A nanobody against a Pseudomonas DUF3010 protein

A phenylalanine on a loop, beside the face of a helix, marked the site at which a nanobody was modelled against a DUF3010 domain-containing protein from Pseudomonas. All structures and effects described here were predicted by computation rather than measured, and real binding may differ.

The target sequence was: MVVTGIYLKANEARIVTLTGTKDSHSPVAIKFHKLGLSKNPTQDDVEVFTQTLKAYCADNRVDKIVINRRATTGHGAGGAGTFILEGIILAISPAPIDFVHSLTINATNRREQKRKSNRPATADLAMAYDIAYEGLE

The starting nanobody was: EVQLVESGGGVVQPGGSLRLSCVASRIISSLEQMAWYRQTPGNQRDWLATIIKDSPPIYADSVKGRFTVSRDNAKNTVYLQMNSLRPEDTALYYCRDGKNNYWGQGTLVTVSS

The predicted pose of the binder on its target:
Amino acid sequence: MVVTGIYLKANEARIVTLTGTKDSHSPVAIKFHKLGLSKNPTQDDVEVFTQTLKAYCADNRVDKIVINRRATTGHGAGGAGTFILEGIILAISPAPIDFVHSLTINATNRREQKRKSNRPATADLAMAYDIAYEGLE
Amino acid sequence: EVQLVESGGGVVQPGGSLRLSCVASRIISSLEQMAWYRQTPGNQRDWLATIIKDSPPIYADSVKGRFTVSRDNAKNTVYLQMNSLRPEDTALYYCRDGKNNYWGQGTLVTVSS
């Protein structure tokens, strides 16, 4: 099973793709790790984003996408750029989408740290990895 | 003022090759996320490839295996190497800075026998 984890932050999608299961998995396409929009995106900007993401998913034979959930209102809510990206991805995704909250990820990490030997050292990529891991069987 | 400048277009026979350049001012672009497009008269622009700093390029199916994107950060330049050219590749070719929303003027490629 091939799962892409997307960590939405600012105006960018941080991307990690894993193949396998929670027990036995490895990263794929490890050098391609982000895709973004301008702050005030045009129709052309959205077209580049959507065409690039679709091509990425086809190239890697992605079966599922998992995205971090963010609050929409209140102190600490996700930035406007992340919801623009989320809406675009929902509209054009070639694969089914699941969402995951940070509380779920934190609980999984306490139980299953030993299974995460391929976890990137960079914080943003580690988050995208943790998101993808939640979508593995 | 001109902010992105494409060059390297011209006339070539089928099966030939061309290398396009896109030079950007460092003031307006660090080449963070760049794309190549082409357009024929009366048609929408076709996305060809996206190149992101420190990542491998992603290509449209129509050009995979024939076109290659590269960059030279010292010259603030992105390249499109086009091989095995076909008459249907005849178009005006553009580069775009997707982070700052800039277009170049375009460079014409004509593939004819």
């Amino acid at each position: 099973m091939v799962v892409t984890g997307i960590y939405l932050k600012a105006n960018e999608a941080r991307i990690v793709t894993l193949t396998g299961t929670k027990d036995s998995h490895s990263p794929v396409a490890i050098k391609f790790h982000k895709l973004g929009l301008s702050k005030n995106p045009t129709q052309d900007d959205v077209e580049v984003f959507t065409q690039t993401l679709k091509a990425y998913c086809a190239d890697n034979r992605v079966d599922k996408i998992v995205i971090n959930r963010r609050a929409t209102t209140g102190h600490g809510a996700g930035g406007a750029g992340t919801f623009i990206l989320e809406g675009i991805i929902l509209a054009i995704s070639p694969a089914p989408i699941d969402f995951v909250h940070s509380l779920t990820i934190n609980a999984t990490n306490r139980r299953e740290q030993k299974r995460k030997s391929n976890r990137p050292a960079t914080a943003d990529l580690a988050m995208a990895y943790d998101i993808a891991y939640e979508g593995l069987e | 003022e001109v902010q992105l400048v494409e060059s390297g277009g011209g006339v070539v026979q089928p099966g030939g090759s061309l290398r396009l350049s896109c030079v950007a001012s460092r003031i307006i672009s660090s080449l963070e996320q760049m794309a190549w497009y082409r357009q024929t008269p009366g048609n929408q622009r076709d996305w060809l490839a996206t190149i992101i700093k420190d990542s491998p390029p992603i290509y449209a199916d129509s050009v995979k295996g024939r076109f290659t994107v590269s960059r030279d950060n010292a010259k603030n330049t992105v390249y499109l190497q086009m091989n095995s050219l076909r008459p249907e590749d005849t178009a005006l070719y553009y580069c775009r800075d997707g982070k700052n929303n800039y277009w170049g003027q375009g460079t014409l490629v004509t593939v004819s026998s």

Residues are numbered sequentially along each chain, not by an antibody convention. In the starting complex, the binder's CDR2 lay against that phenylalanine, target F32, and its neighbours. Binder A35, Y37, W47 and T50 covered the target helix from V48 to A55, while CDR3 reached target E12, T42 and D45. Each variant was compared with the parent sequence, meaning the best design at that point.

The mutation K99S, in CDR3, made no appreciable difference to predicted binding. The lysine had formed a salt bridge with target E12 and a hydrogen bond to the backbone of target L37, whereas the short serine only brushed target S38. Elsewhere, binder W103 gained a hydrogen bond to target D44. The lysine's contacts may have been worth little, as is common where water competes for charged groups. The parent sequence was kept.

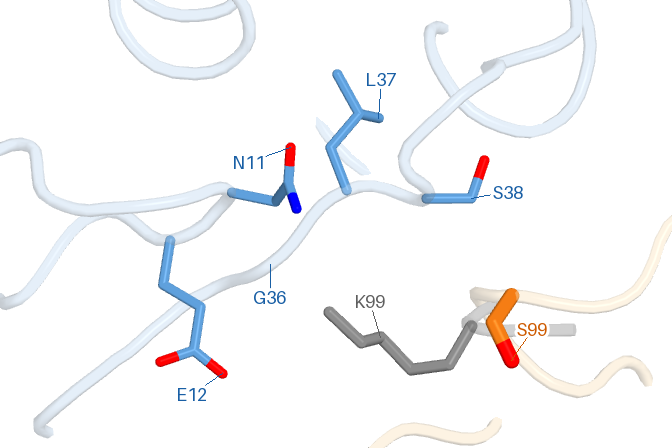
Binder K99S near target N11, E12, G36, L37 and S38, with the old side chain gray, the new one orange and target residues blue. Only one of the repeated predictions is pictured each time, with dashes for its possible hydrogen bonds; some don't hold up in repeat predictions, and the text doesn't count them.

With D54A, in CDR2, the binder's predicted hold on the target was essentially unchanged. The aspartate had only grazed target K31 and H33, and alanine sat as lightly against K31 and F32. Binder S55 lost its backbone bond and packing on this loop, while binder I58 gained contact with target Y56. The mutation was not retained.

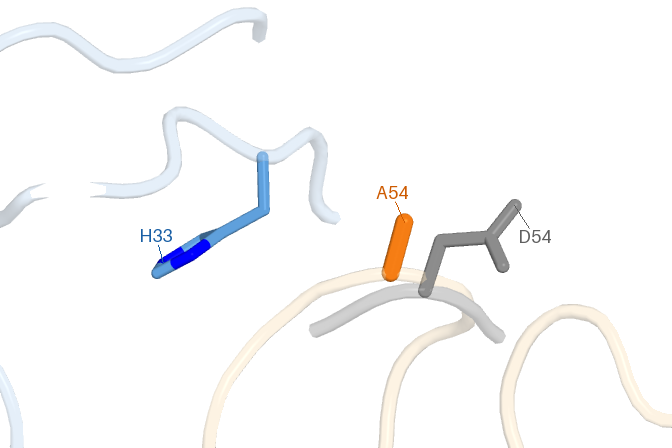
Binder D54A beside target H33.

The model estimated that N101Q, in CDR3, boosted binding. Asparagine had scarcely reached target T42 and D45. Glutamine, longer by a methylene group, lay against target S38 and formed hydrogen bonds with S38, D45 and the backbone of N40. The extra reach plausibly suited this polar patch, although binder I58 also gained contact with target Y56, so the new bonds need not have been the cause. This variant became the parent sequence.

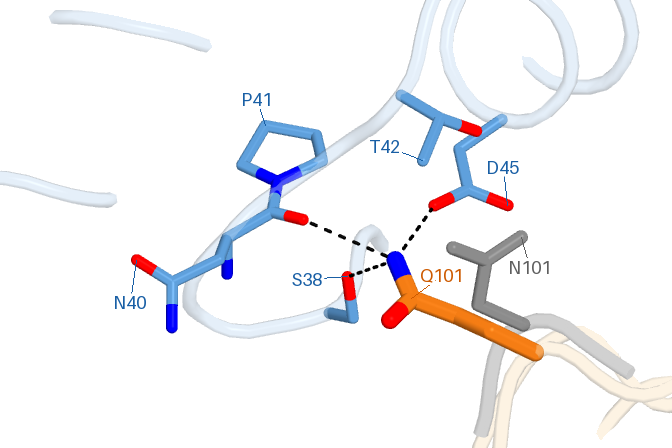
Binder N101Q among target S38, N40, P41, T42 and D45.

Grafting D54G onto the parent sequence left its computed grip much as it was. A glancing contact with target K31 gave way to one with H33, and binder P56 shifted from target K31 to I30. As with alanine, removing the carboxylate seemed to cost nothing and gain nothing, and D54 stayed.

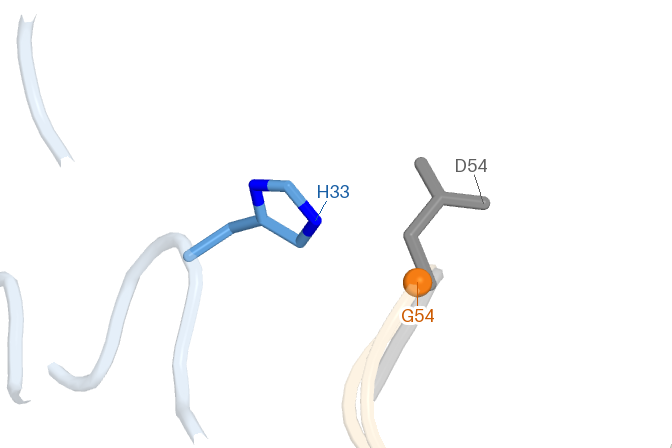
Binder D54G beside target H33.

The verdict on G98V, in CDR3, was unchanged predicted binding. Glycine had skirted target S38 and D45, and valine also approached G36 and V48 without settling against any of them. Binder Y37 and K99 made hydrogen bonds to the target backbone, to no evident benefit. There appeared to be room for a side chain here but little for it to do, and glycine was kept.

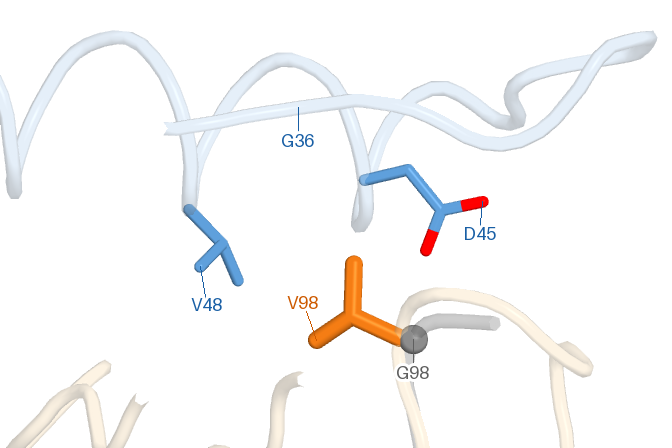
Binder G98V near target G36, D45 and V48.

Y59L, at the end of CDR2, was predicted to bind about as well as the parent sequence. Tyrosine and leucine alike made only marginal contact with target A55, suggesting that the aromatic ring contributed little to recognition. Neighbouring binder I58 lost its contact with target Y56. The variant was set aside.

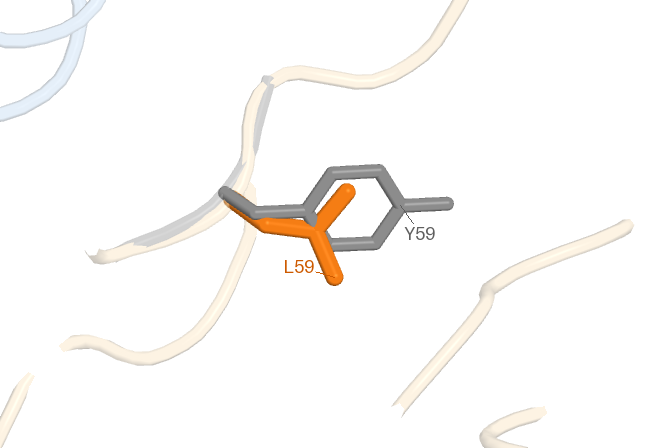
Binder Y59L, with no target residue close enough to be drawn.

With I52V and S55D together, both in CDR2, the modelled hold tightened. Isoleucine had rested on target K34 and L35, and the smaller valine rested on F32 instead. Serine had hovered at the edge of the target loop, whereas aspartate lay against target F32 and H33 and formed hydrogen bonds with both the backbone and side chain of H33. A carboxylate is a good acceptor for such donors, but neither mutation was tested alone, so the credit could not be divided. Both were carried forward, even though binder K53 now lay near the like charge of target K34.

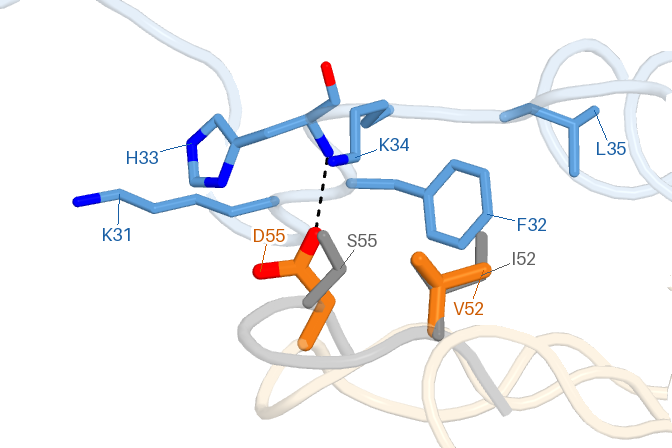
Binder I52V and S55D along target K31, F32, H33, K34 and L35.

The model estimated that T50A, in CDR2, greatly diminished binding. Threonine had both pressed against target T52 and shared a hydrogen bond with it, in the middle of the helical face. The alanine variant could not be placed reliably on the target, so its contacts were unknown. Losing the hydroxyl and methyl groups probably removed a central anchor, and T50 was retained.

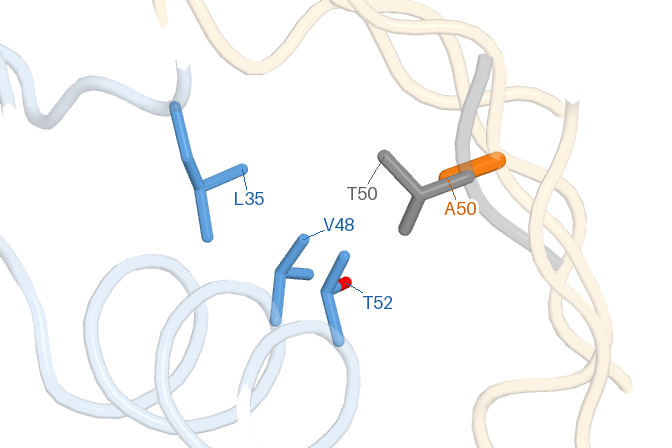
Binder T50A, laid onto the parent's pose, with target L35, V48 and T52.

Introducing D55I into the parent sequence loosened its predicted grip. Isoleucine lay against target K31, F32 and H33, but the hydrogen bonds to H33 were gone. Binder V52 also came away from target F32, and binder I58 from target Y56. Nonpolar contact seemed a poor substitute for polar bonding to this loop, and the aspartate stayed.

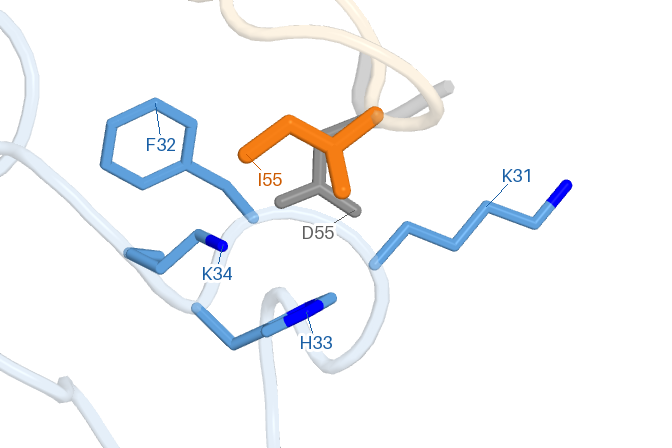
Binder D55I with target K31, F32, H33 and K34.

The computed verdict on E32R, in CDR1, was reduced binding. The binder's glutamate had occupied a mixed environment, forming a salt bridge with target K34 while lying near the like charge of target E12. Arginine turned the attraction to K34 into a repulsion and made no bridge to E12. A salt bridge gained between binder R45 and target D44 did not compensate. The target lysine appeared to decide which charge fitted, and E32 was kept.

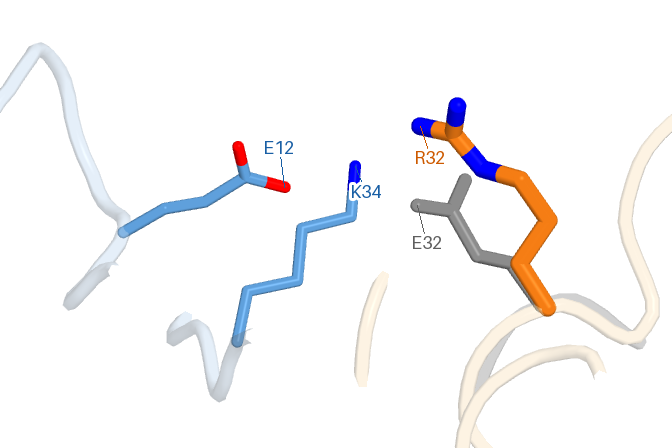
Binder E32R with target E12 and K34.

The pair T50A and R96Y brought a large predicted regression from the parent sequence. Binder T50 had bonded to target T52, and R96, in CDR3, had made a hydrogen bond to target T42 and a salt bridge with target D45. No dependable arrangement of the complex emerged for the variant, which was discarded. Because T50A alone had done the same, the result said little about tyrosine at position 96.

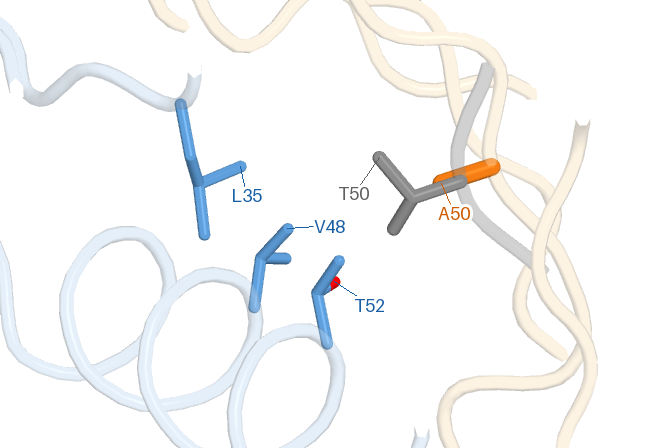
Binder T50A in the double variant, laid onto the parent's pose, with target L35, V48 and T52.

With I58L, in CDR2, the expected hold loosened sharply. Isoleucine had spanned loop and helix, contacting target F32, T52, A55 and Y56. Leucine kept F32, T52 and Y56 but lost A55. Since these side chains are isomers, shape was the likely cause: moving the branch away from the backbone may have spoiled a close fit. The modest change in contacts did not account for so large a penalty. Isoleucine remained.

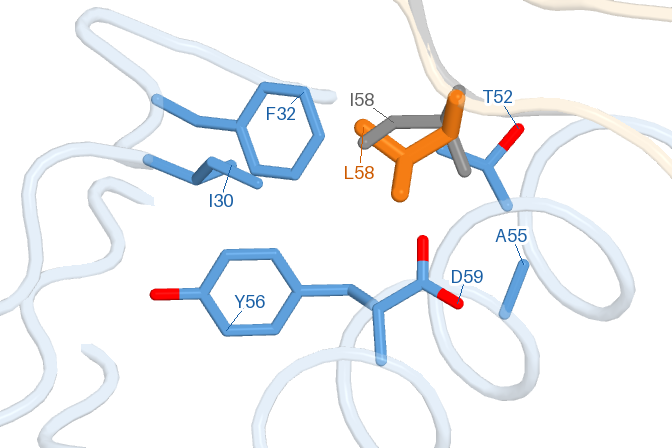
Binder I58L among target I30, F32, T52, A55, Y56 and D59.

The model estimated that P56D, in CDR2, strengthened binding. Proline had by now only skimmed target K31 and F32. Aspartate lay against K31 and bonded to its backbone, in part through a main-chain to main-chain hydrogen bond. Proline has no amide hydrogen and restricts the chain, so its removal may have mattered as much as the new carboxylate. Binder D55 gained contact with target K31 and gave up its packing and side-chain bond with H33, while keeping the backbone bond. This variant became the parent sequence.

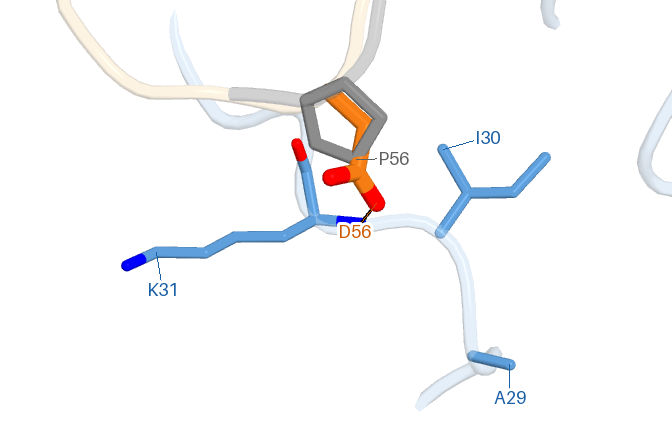
Binder P56D beside target A29, I30 and K31.

Grafting I58G onto the parent sequence greatly weakened its modelled grip. Where isoleucine had met target F32, T52, A55 and Y56, glycine made no lasting contact, and binder V52 also lost its hold on F32. Deleting the side chain presumably left a nonpolar hollow unfilled and may have made CDR2 more flexible. The mutation was rejected.

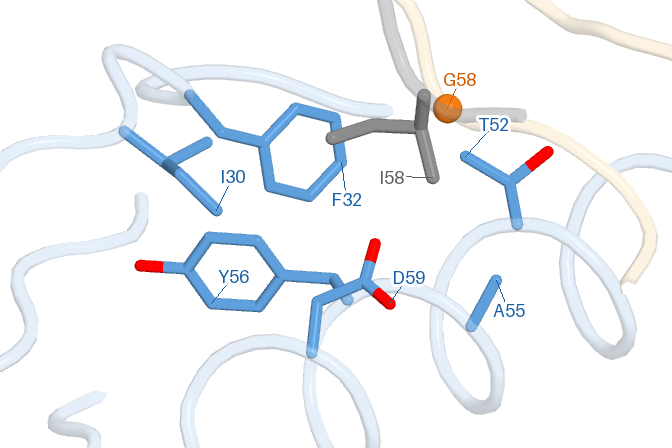
Binder I58G among target I30, F32, T52, A55, Y56 and D59.

The verdict on Q101K was little change in predicted binding. Glutamine's hydrogen bonds to target S38, N40 and D45 disappeared and lysine found no stable partner, although binder W103 gained a hydrogen bond to target D44. The glutamine network thus seemed dispensable, and the contacts did not explain why lysine could match a residue that had outperformed asparagine. Q101 was kept.

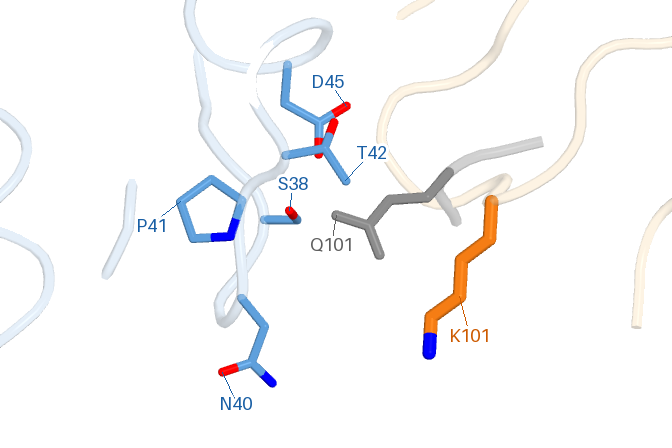
Binder Q101K among target S38, N40, P41, T42 and D45.

D55R combined with G98D was predicted to fall far behind the parent sequence in binding. Arginine only grazed target K31 and H33, losing the aspartate's packing and its bond to the H33 backbone. The new aspartate at binder position 98 lay loosely near target S38, D45 and V48. Binder A35 lost contact with target V48, as did binder V52 with target F32. Each mutation put a charge near one of the same sign, at target K31 and D45 respectively, so either or both could have been responsible. Neither was retained.

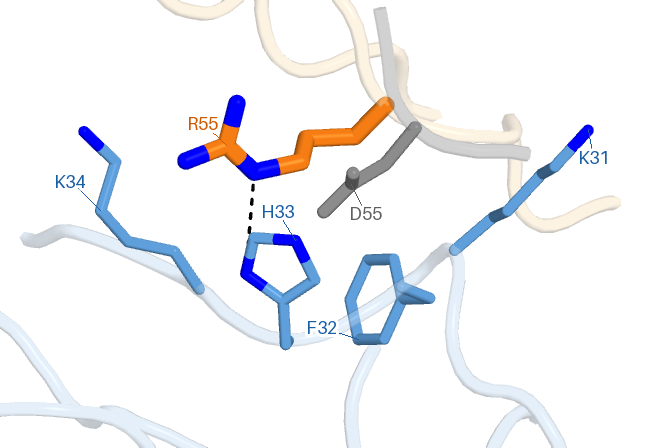
Binder D55R with target K31, F32, H33 and K34.

With I58S, the computed hold loosened. The small, polar serine made only faint contact with target F32, T52, A55 and Y56, and binder V52 again parted from F32. This was consistent with a need for well-fitted nonpolar bulk, though the contacts left unexplained why serine cost less than leucine had. The parent sequence stood.

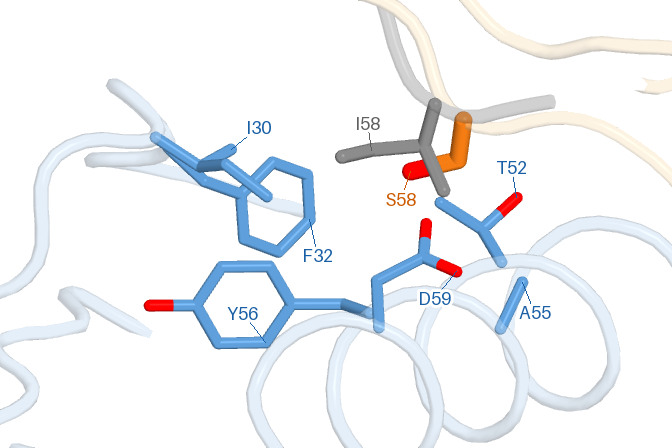
Binder I58S among target I30, F32, T52, A55, Y56 and D59.

The model estimated that I58V did not appreciably change binding. Valine preserved the packing against target F32, T52, A55 and Y56. Binder V52 lost contact with target F32, while binder D56 gained contact with target I30. Valine shares isoleucine's branch at the beta carbon, which suggested that this shape mattered more than the extra carbon. Isoleucine was kept.

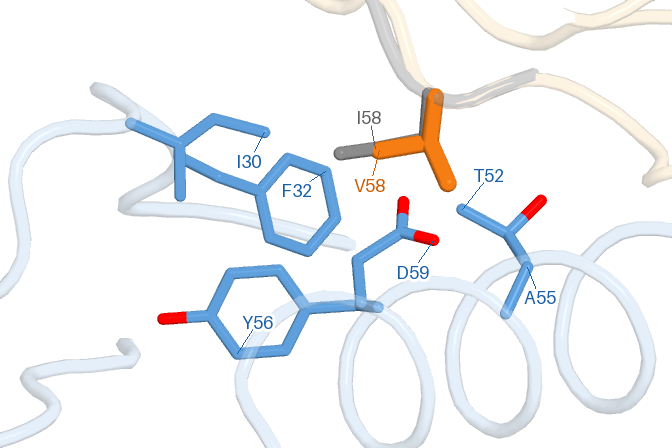
Binder I58V among target I30, F32, T52, A55, Y56 and D59.

The best design carried I52V, S55D, P56D and N101Q. It was predicted to bind far better than the starting nanobody, and its interface was modelled with confidence.

Its sequence was: EVQLVESGGGVVQPGGSLRLSCVASRIISSLEQMAWYRQTPGNQRDWLATIVKDDDPIYADSVKGRFTVSRDNAKNTVYLQMNSLRPEDTALYYCRDGKNQYWGQGTLVTVSS

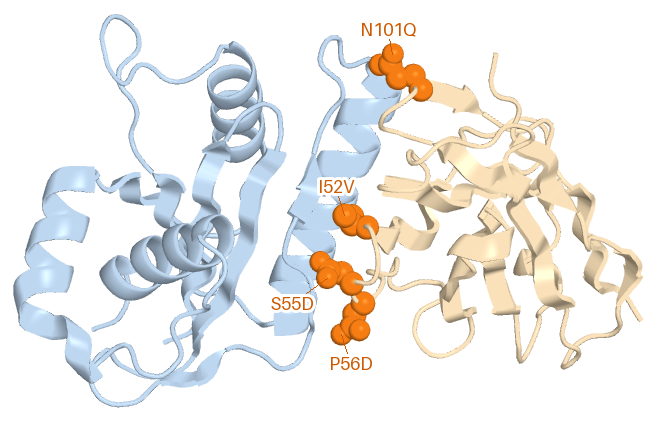
The whole final complex, with the target pale blue, the binder pale orange and the side chains that differ from the start shown as orange spheres.

Overall, the predictions favored a binder that held the target's helix and its F32 loop together, chiefly through CDR2. They favored threonine at binder position 50, against target T52, and a beta-branched nonpolar residue, isoleucine or valine, at position 58. Along the loop they favored aspartates at binder positions 55 and 56, bonded to the backbone of target H33 and K31, with valine at 52 accompanying them. Glutamate at binder position 32 suited target K34. Glutamine and lysine served about equally at binder position 101, and positions 54, 59, 98 and 99 tolerated the single mutations tried. The changes to avoid in the binder, on these predictions, were alanine at 50, leucine, glycine or serine at 58, isoleucine at 55, arginine at 32, and arginine at 55 combined with aspartate at 98.